Fitting a minibinder to the mycobacterial lipoprotein LppJ

A surface that mixes aromatic rings with charged and polar groups poses a chemical problem. A binder has to cover the greasy parts while giving each polar group it buries a partner to replace the lost water. Lipoprotein LppJ, from Mycobacteriaceae, presents such a site, built from strands, loops and a little helix.

The target sequence is: MEPTPIVPSPVVPESQRQAQDTINRYLSDTVNAMPTGSTLDGTRYIVGDGTSFCEDNPSGDDPPVRVTDWRDVEPPEGTDFAGLIDQTGALWKSWGWQVLERDGFDKPNRFGYAPDGYVLQISARPDPTQPPSLIASSPCFPESRRDNGVRKIPVISQTP

The starting binder, a helical protein of 63 residues, is: QRDELEQGDFRSQLRAIRARMRERGLDPRRLGKLSTSQIEQAIVDYMEDLDAVVDALVRLADR

All the structures and outcomes here come from computer prediction, and none has been measured in the lab.

In the starting model, the binder's third helix lies across target Trp70 and Phe105, and the loop after it reaches target Tyr45 and Pro126. The first helix meets target Ser52 and Phe53. Each mutant is built from the current lead and compared with it, beginning with this design.

What does Val44Ala do in the binder's third helix? It is predicted to destabilize the complex. Valine nestles against target Tyr45, Trp70 and Ile135, whereas alanine keeps only the Trp70 side-chain contact. The backbone still hydrogen bonds to target Arg125 and adds a bond to Tyr45, but binder Glu40 slips off target Thr68. The likely cost is a hydrophobic hollow left partly empty, and valine stays.

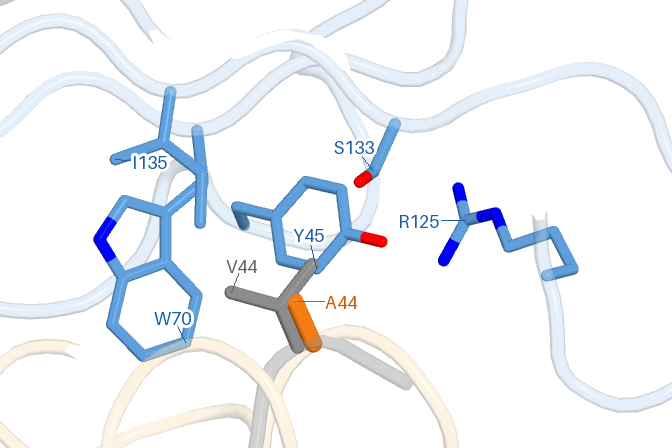
Val44Ala near target Tyr45, Trp70 and Ile135, with the old side chain in gray, the new one in orange and target residues in blue. Throughout, dashed lines are the polar contacts of just the one model drawn; the text counts only contacts that most of the models share.

How does the binder respond to Glu4Tyr with Leu60Gln? Predicted stability is essentially unchanged. Position 4, in the opening loop, makes no lasting contact as either residue, and position 60, in the fourth helix, only grazes target Gly104 before and after. Both seem too peripheral to matter much, and neither mutation is kept.

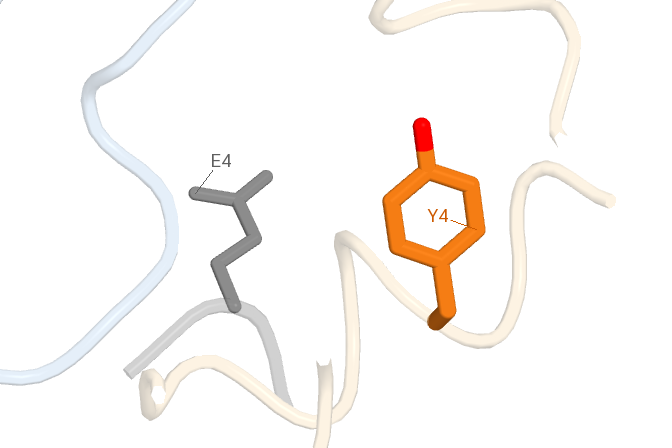
Glu4Tyr, with the old binder overlaid on the new pose and no target residue near enough to draw.

What about Gln7Glu, in the same opening loop? This too leaves the predicted stability about where it was. Glutamine brushes target Ile46, Val47 and Gly48, while glutamate has no steady partner. Those glancing contacts appear to be worth little, and the current lead stands.

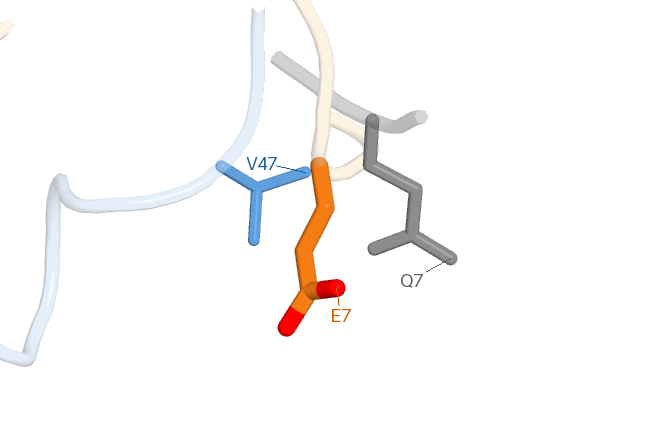
Gln7Glu near target Val47, with the old binder overlaid on the new pose.

What happens when Arg11Tyr is combined with Asp45Glu? The pair is predicted to destabilize the complex severely, and no reliable binding arrangement emerges. In the current lead, Arg11 in the first helix rests against target Phe53. Binder Asp45, at the end of the third helix, forms a salt bridge with target Arg125 and touches Pro126, close to the negative Asp106. A longer acid might fit badly between those charges, or tyrosine might suit position 11 poorly, but the two effects cannot be separated.

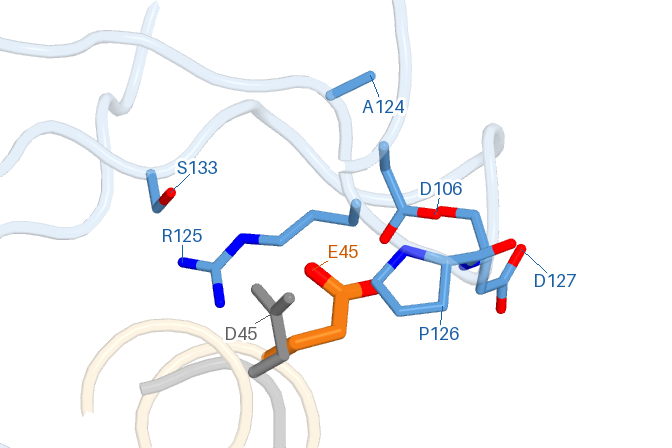
Asp45Glu near target Asp106, Arg125 and Pro126, with the mutant overlaid on the earlier design's pose.

How do Glu40Gln, Val44Ala and Leu60Ile fare together? They are predicted to destabilize the complex greatly, again leaving its geometry uncertain. Binder Glu40 normally lies against target Thr68 and Trp70 and hydrogen bonds to the latter, while Leu60 is marginal. Val44Ala is already unfavorable alone, and removing a charge one helical turn away may compound the damage, though the share of each mutation is unknown.

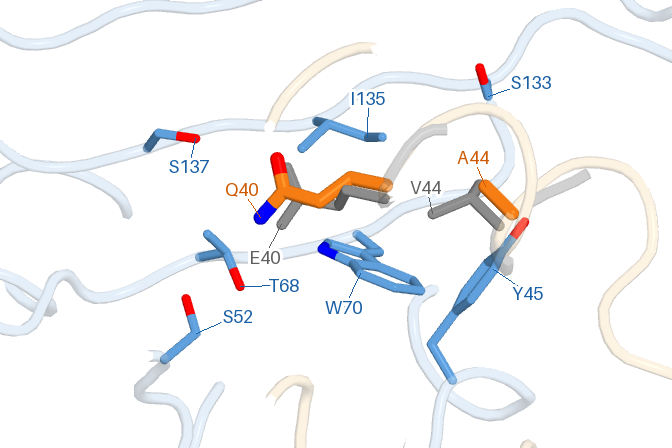
Val44Ala and Glu40Gln near target Tyr45, Thr68, Trp70 and Ile135.

What is the effect of Glu40Asp by itself? The model predicts that it destabilizes the complex. Aspartate still touches target Trp70 but loses the hydrogen bond to it and the contact with Thr68, and binder Met47 also parts from Trp70. The charge is the same and the chain is one carbon shorter, which suggests that this position needs glutamate's reach.

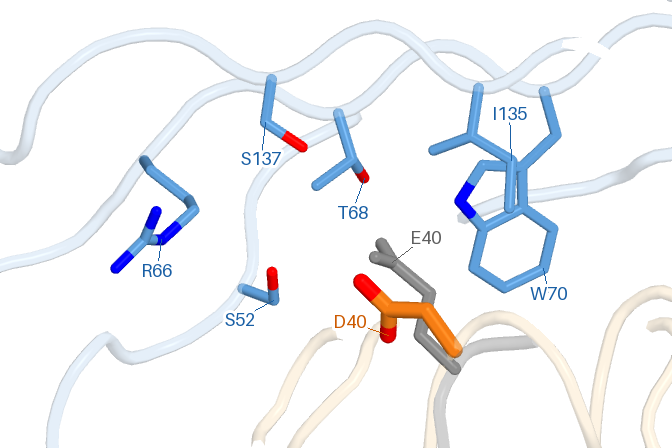
Glu40Asp near target Ser52, Thr68 and Trp70.

What comes of Leu5Ser, Gln7Leu and Tyr46Lys? A large destabilization is predicted, with no dependable placement of the binder. Leu5 has no steady contact in the current lead and Gln7 only faint ones, but Tyr46, just past the third helix, leans on target Pro126. Aromatic rings pair well with proline, so the lysine is a plausible culprit, although it is not tested alone.

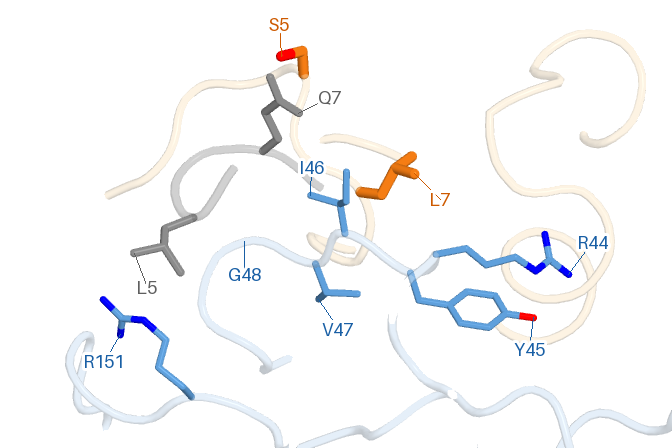
Gln7Leu and Leu5Ser near target Ile46, Val47 and Gly48, with the mutant overlaid on the earlier design's pose.

And the combination of Asp3Asn, Met47Phe and Glu48Asp? It is predicted to stabilize the complex. Position 3 stays out of contact. In the loop after the third helix, Phe47 takes over methionine's place against target Tyr45 and Trp70, offering a rigid ring to two aromatic partners. Next door, Asp48 forms a salt bridge with target Arg44, which glutamate only skimmed. Either change could explain the gain, and all three mutations pass into the current lead.

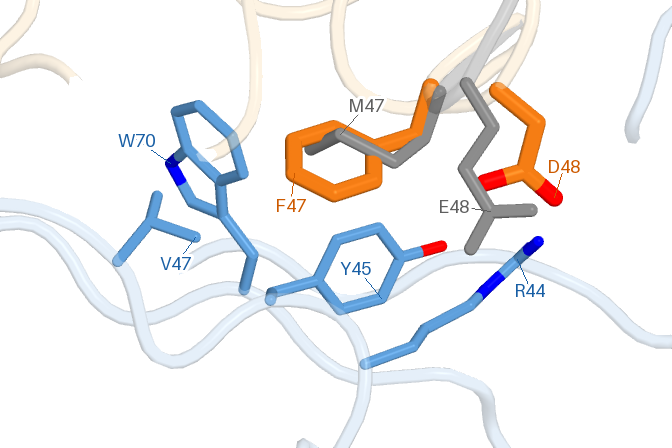
Met47Phe and Glu48Asp near target Arg44, Tyr45 and Trp70.

Where do Glu6Gln and Arg30Lys take the design? Together they are predicted to stabilize the complex further. Position 6 brushes target Val47 as either residue, and position 30, in the second helix, has no steady partner. The contacts do not explain the result, although shedding a negative charge could help near a target with several acidic loop residues. Both mutations are carried forward.

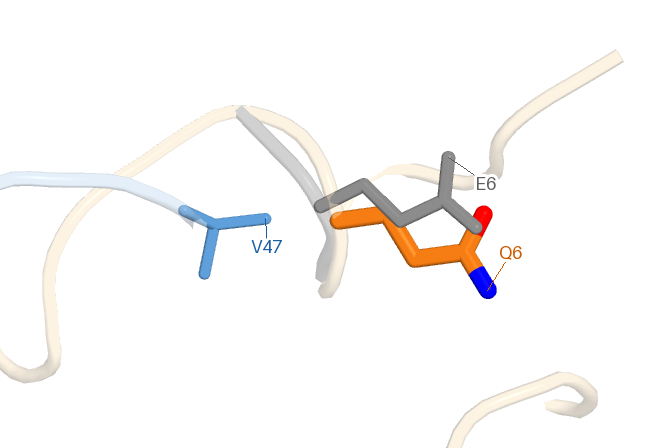
Glu6Gln beside target Val47.

Does Tyr46Phe make a difference? Yes, it is predicted to stabilize the complex. The ring sits against target Pro126 before and after, and only the hydroxyl is gone. A purely nonpolar ring may suit this spot better, though no new contact accounts for the gain, and a salt bridge from binder Arg11 to target Glu143 is even lost. Phe46 joins the current lead.

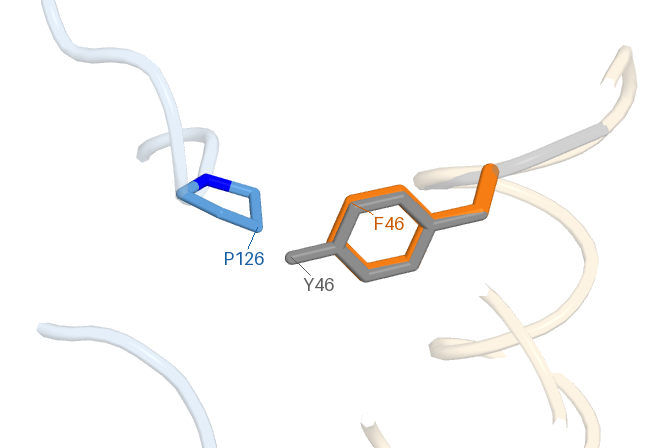
Tyr46Phe beside target Pro126.

What does Arg11Phe do in the first helix? The prediction is that it destabilizes the complex. Phenylalanine touches target Phe53 just as arginine does, but binder Phe10 and Leu14, which by now also lie against that ring, lose hold of it. The backbone hydrogen bond from binder Gly32 to target Asn57 goes as well. With target Glu55, Asp56 and Asp61 nearby, a flexible positive side chain probably fits better than another ring, and arginine stays.

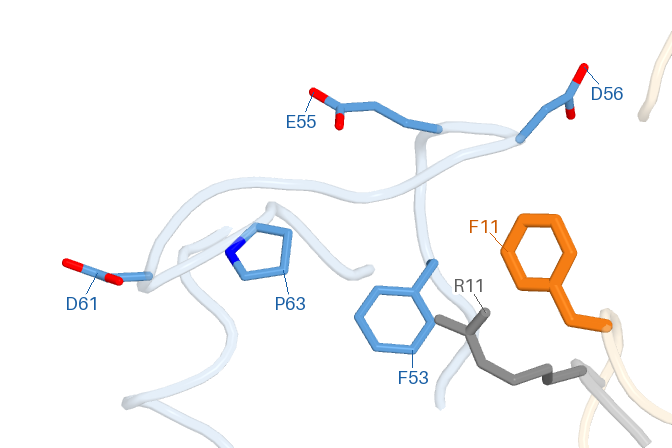
Arg11Phe near target Phe53, Glu55, Asp56 and Asp61.

How does Asp9Ile play out, just before the first helix? It is predicted to destabilize the complex strongly. Aspartate sits near target Asp49, an apparent repulsion, and isoleucine instead reaches target Tyr45 and Trp70. But the binder shifts: its Glu40 picks up target Ile135, while Phe10 and Leu14 leave target Phe53 and Gly32 loses target Asn57. The new greasy contact may pull the binder out of register, and an aspartate here may also help cap the helix. Asp9 remains.

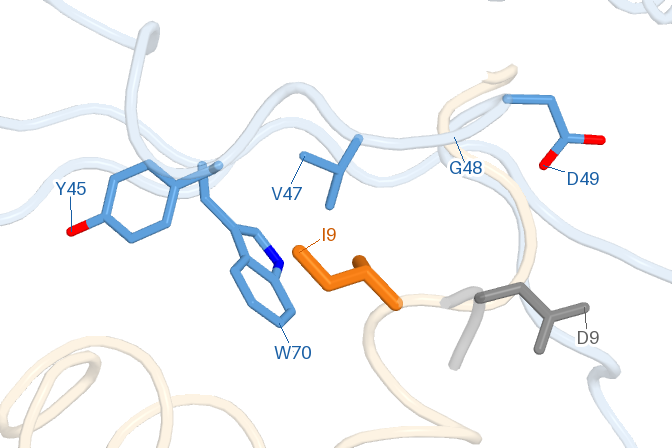
Asp9Ile near target Tyr45, Asp49 and Trp70.

What follows from Gln41Glu with Val44Pro? The predicted destabilization is large, and the binder finds no convincing pose. In the current lead, Gln41 lies against target Phe105 and hydrogen bonds to Gln121 and Ser133, while Val44 fills its hydrophobic hollow and bonds through its backbone to target Tyr45. Glutamate lacks the amide's hydrogen bond donor and brings a charge, and proline tends to distort helices. Either could be responsible.

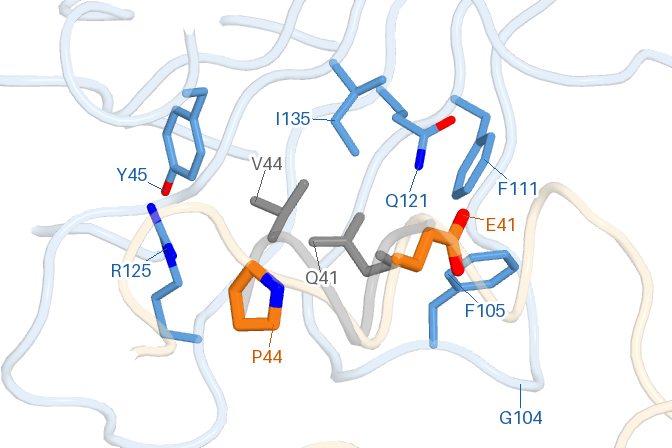
Val44Pro and Gln41Glu near target Tyr45, Phe105, Gln121 and Ile135, with the mutant overlaid on the earlier design's pose.

Does Asp62Asn matter? Its predicted effect on the complex is negligible. This position in the fourth helix has no steady target contact with either side chain, so the charge is removed well away from the interface. The current lead keeps its aspartate.

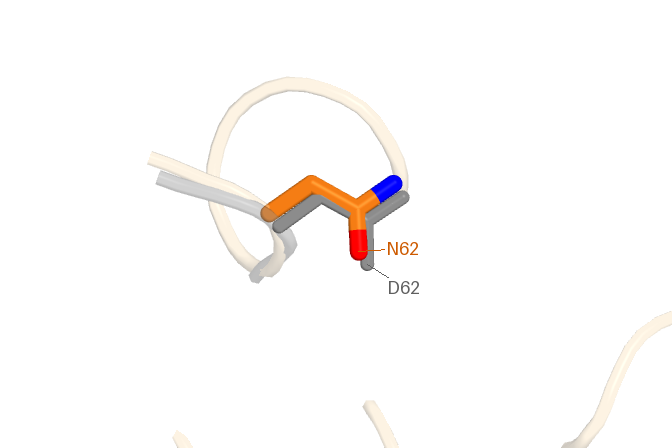
Asp62Asn, with no target residue near enough to draw.

What is the result of Phe10Met? It is predicted to destabilize the complex. Phenylalanine in the first helix covers target Ser52 and Phe53, whereas methionine retains only Ser52. Binder Thr36 gains a hydrogen bond to target Asp56 and Glu40 gains contact with target Ile135, but these apparently do not repay the lost meeting of aromatic rings. Phe10 is retained.

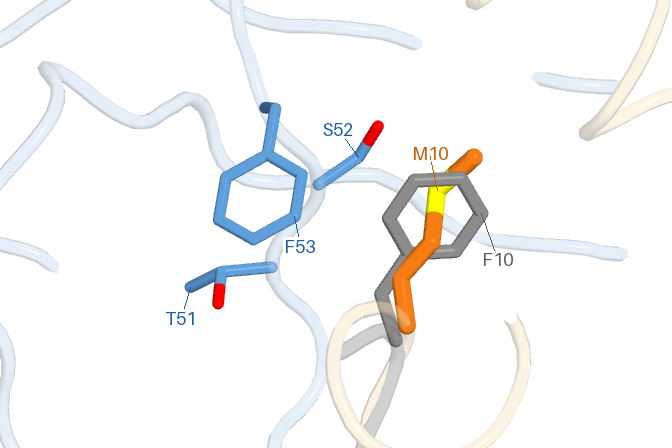
Phe10Met near target Thr51, Ser52 and Phe53.

How about Gln6Pro with Phe46Tyr? This mutant is predicted to destabilize the complex sharply. Proline gives up the faint contact with target Val47, and tyrosine still meets target Pro126. Elsewhere, binder Glu40 gains target Ile135, but Phe10 and Leu14 come off target Phe53 and the Gly32 bond to target Asn57 disappears. Restoring the hydroxyl undoes an earlier gain, and proline may add to the cost by constraining the opening loop.

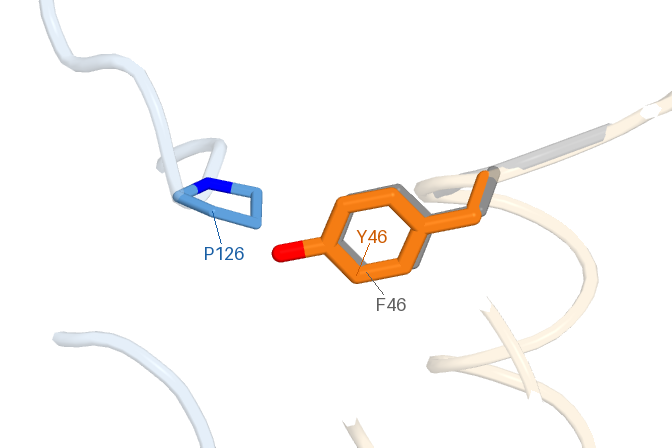
Phe46Tyr beside target Pro126.

What does Val44Ala do when made in the current lead? Here it is predicted to destabilize the complex by a wide margin. Alanine again keeps target Trp70 and loses the side-chain contacts with Tyr45 and Ile135, despite backbone bonds to Tyr45 and Arg125. Binder Glu40 also loses its hydrogen bonds to target Thr68 and Trp70, along with its snug fit against Thr68. Valine thus seems both to fill space and to keep the neighboring polar contacts aligned.

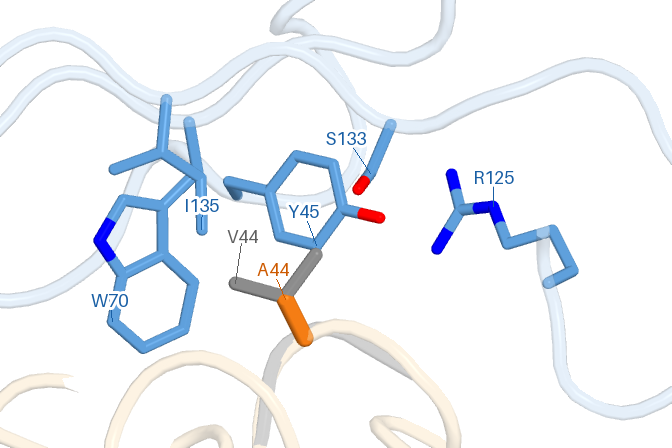
Val44Ala near target Tyr45, Trp70, Arg125 and Ile135.

What happens with Phe46Tyr and Phe47Tyr side by side? The two are predicted to destabilize the complex. Binder Tyr46 stays on target Pro126. Binder Tyr47 keeps target Arg44, Tyr45 and Trp70, trades target Val47 for Ile46, and hydrogen bonds to the Ile46 backbone. Even so, the contacts of binder Phe10 and Leu14 with target Phe53, and of Gly32 with target Asn57, are lost. Since tyrosine is already disfavored at 46, its effect at 47 remains unclear, and both phenylalanines stay.

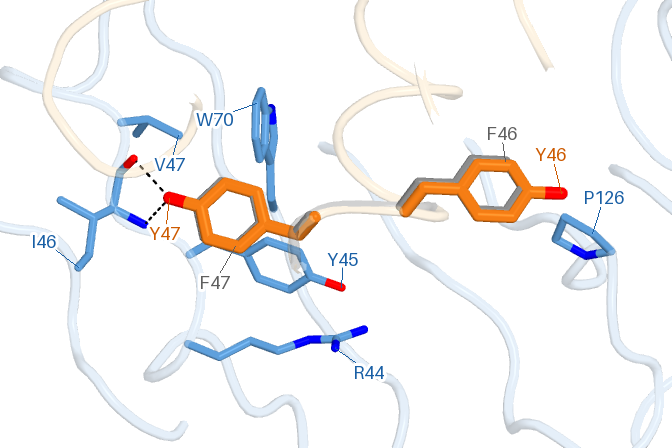
Phe47Tyr and Phe46Tyr near target Tyr45, Ile46, Trp70 and Pro126.

How does the opening loop take Leu5Trp? The mutation is predicted to destabilize the complex. Leucine lightly touches target Val47 in the current lead, and tryptophan finds no steady partner. So small a change in contacts does not explain the result, though a bulky ring could alter how the loop lies. Leucine is kept.

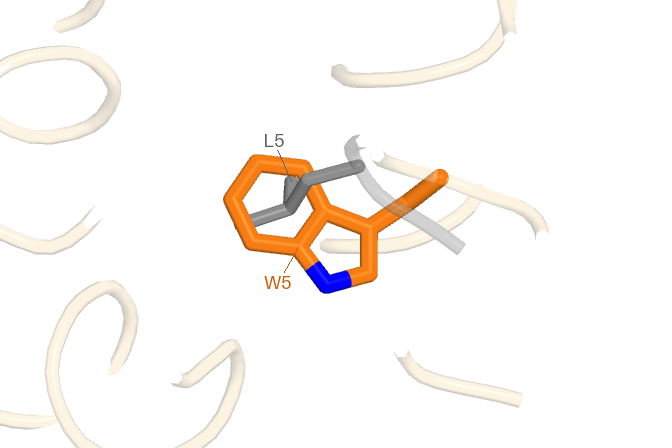
Leu5Trp, with no target residue near enough to draw.

The best design overall is therefore the one reached with Tyr46Phe, which also carries Asp3Asn, Glu6Gln, Arg30Lys, Met47Phe and Glu48Asp. It is predicted to form a far more stable complex than the starting binder, and its interface is modelled with confidence.

Its sequence is: QRNELQQGDFRSQLRAIRARMRERGLDPRKLGKLSTSQIEQAIVDFFDDLDAVVDALVRLADR

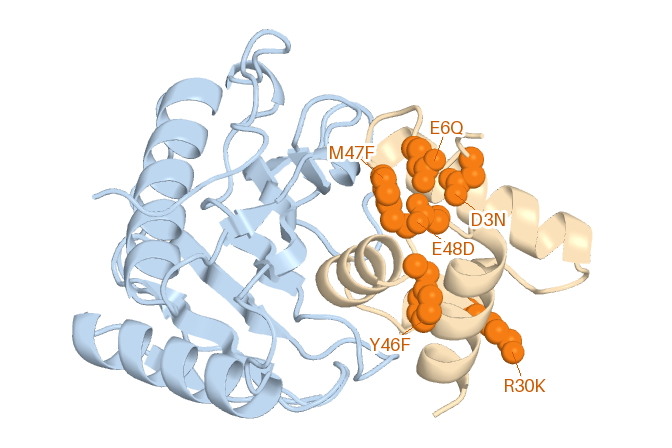
The final complex, with the target in pale blue, the binder in pale orange and the side chains that differ from the start as orange spheres.

The predictions favor a binder whose third helix fits closely around target Trp70. That means a branched hydrophobic valine at binder position 44 against target Tyr45, Trp70 and Ile135, and a full-length glutamate at 40 to hydrogen bond with target Ser52, Thr68 and Trp70. Binder Gln41, bonded to target Gln121 and Ser133, and Asp45, paired with target Arg125, look worth keeping, although neither is changed alone.

In the following loop, the models prefer phenylalanine at 46 against target Pro126. They also favor Phe47 against target Tyr45 and Trp70 and Asp48 beside target Arg44, with the caveat that these arrive together. At the other end of the site, target Phe53 is best served by binder Phe10, Arg11 and Leu14, a grouping that comes apart in several of the less favorable mutants.

The predictions argue against shortening the side chains at 40 or 44, adding a hydroxyl at 46, replacing the ring at 10 with methionine, and putting large hydrophobic groups at 5, 9 or 11. A new contact or a relieved repulsion is not enough here when it comes with the loss of contacts elsewhere on the site.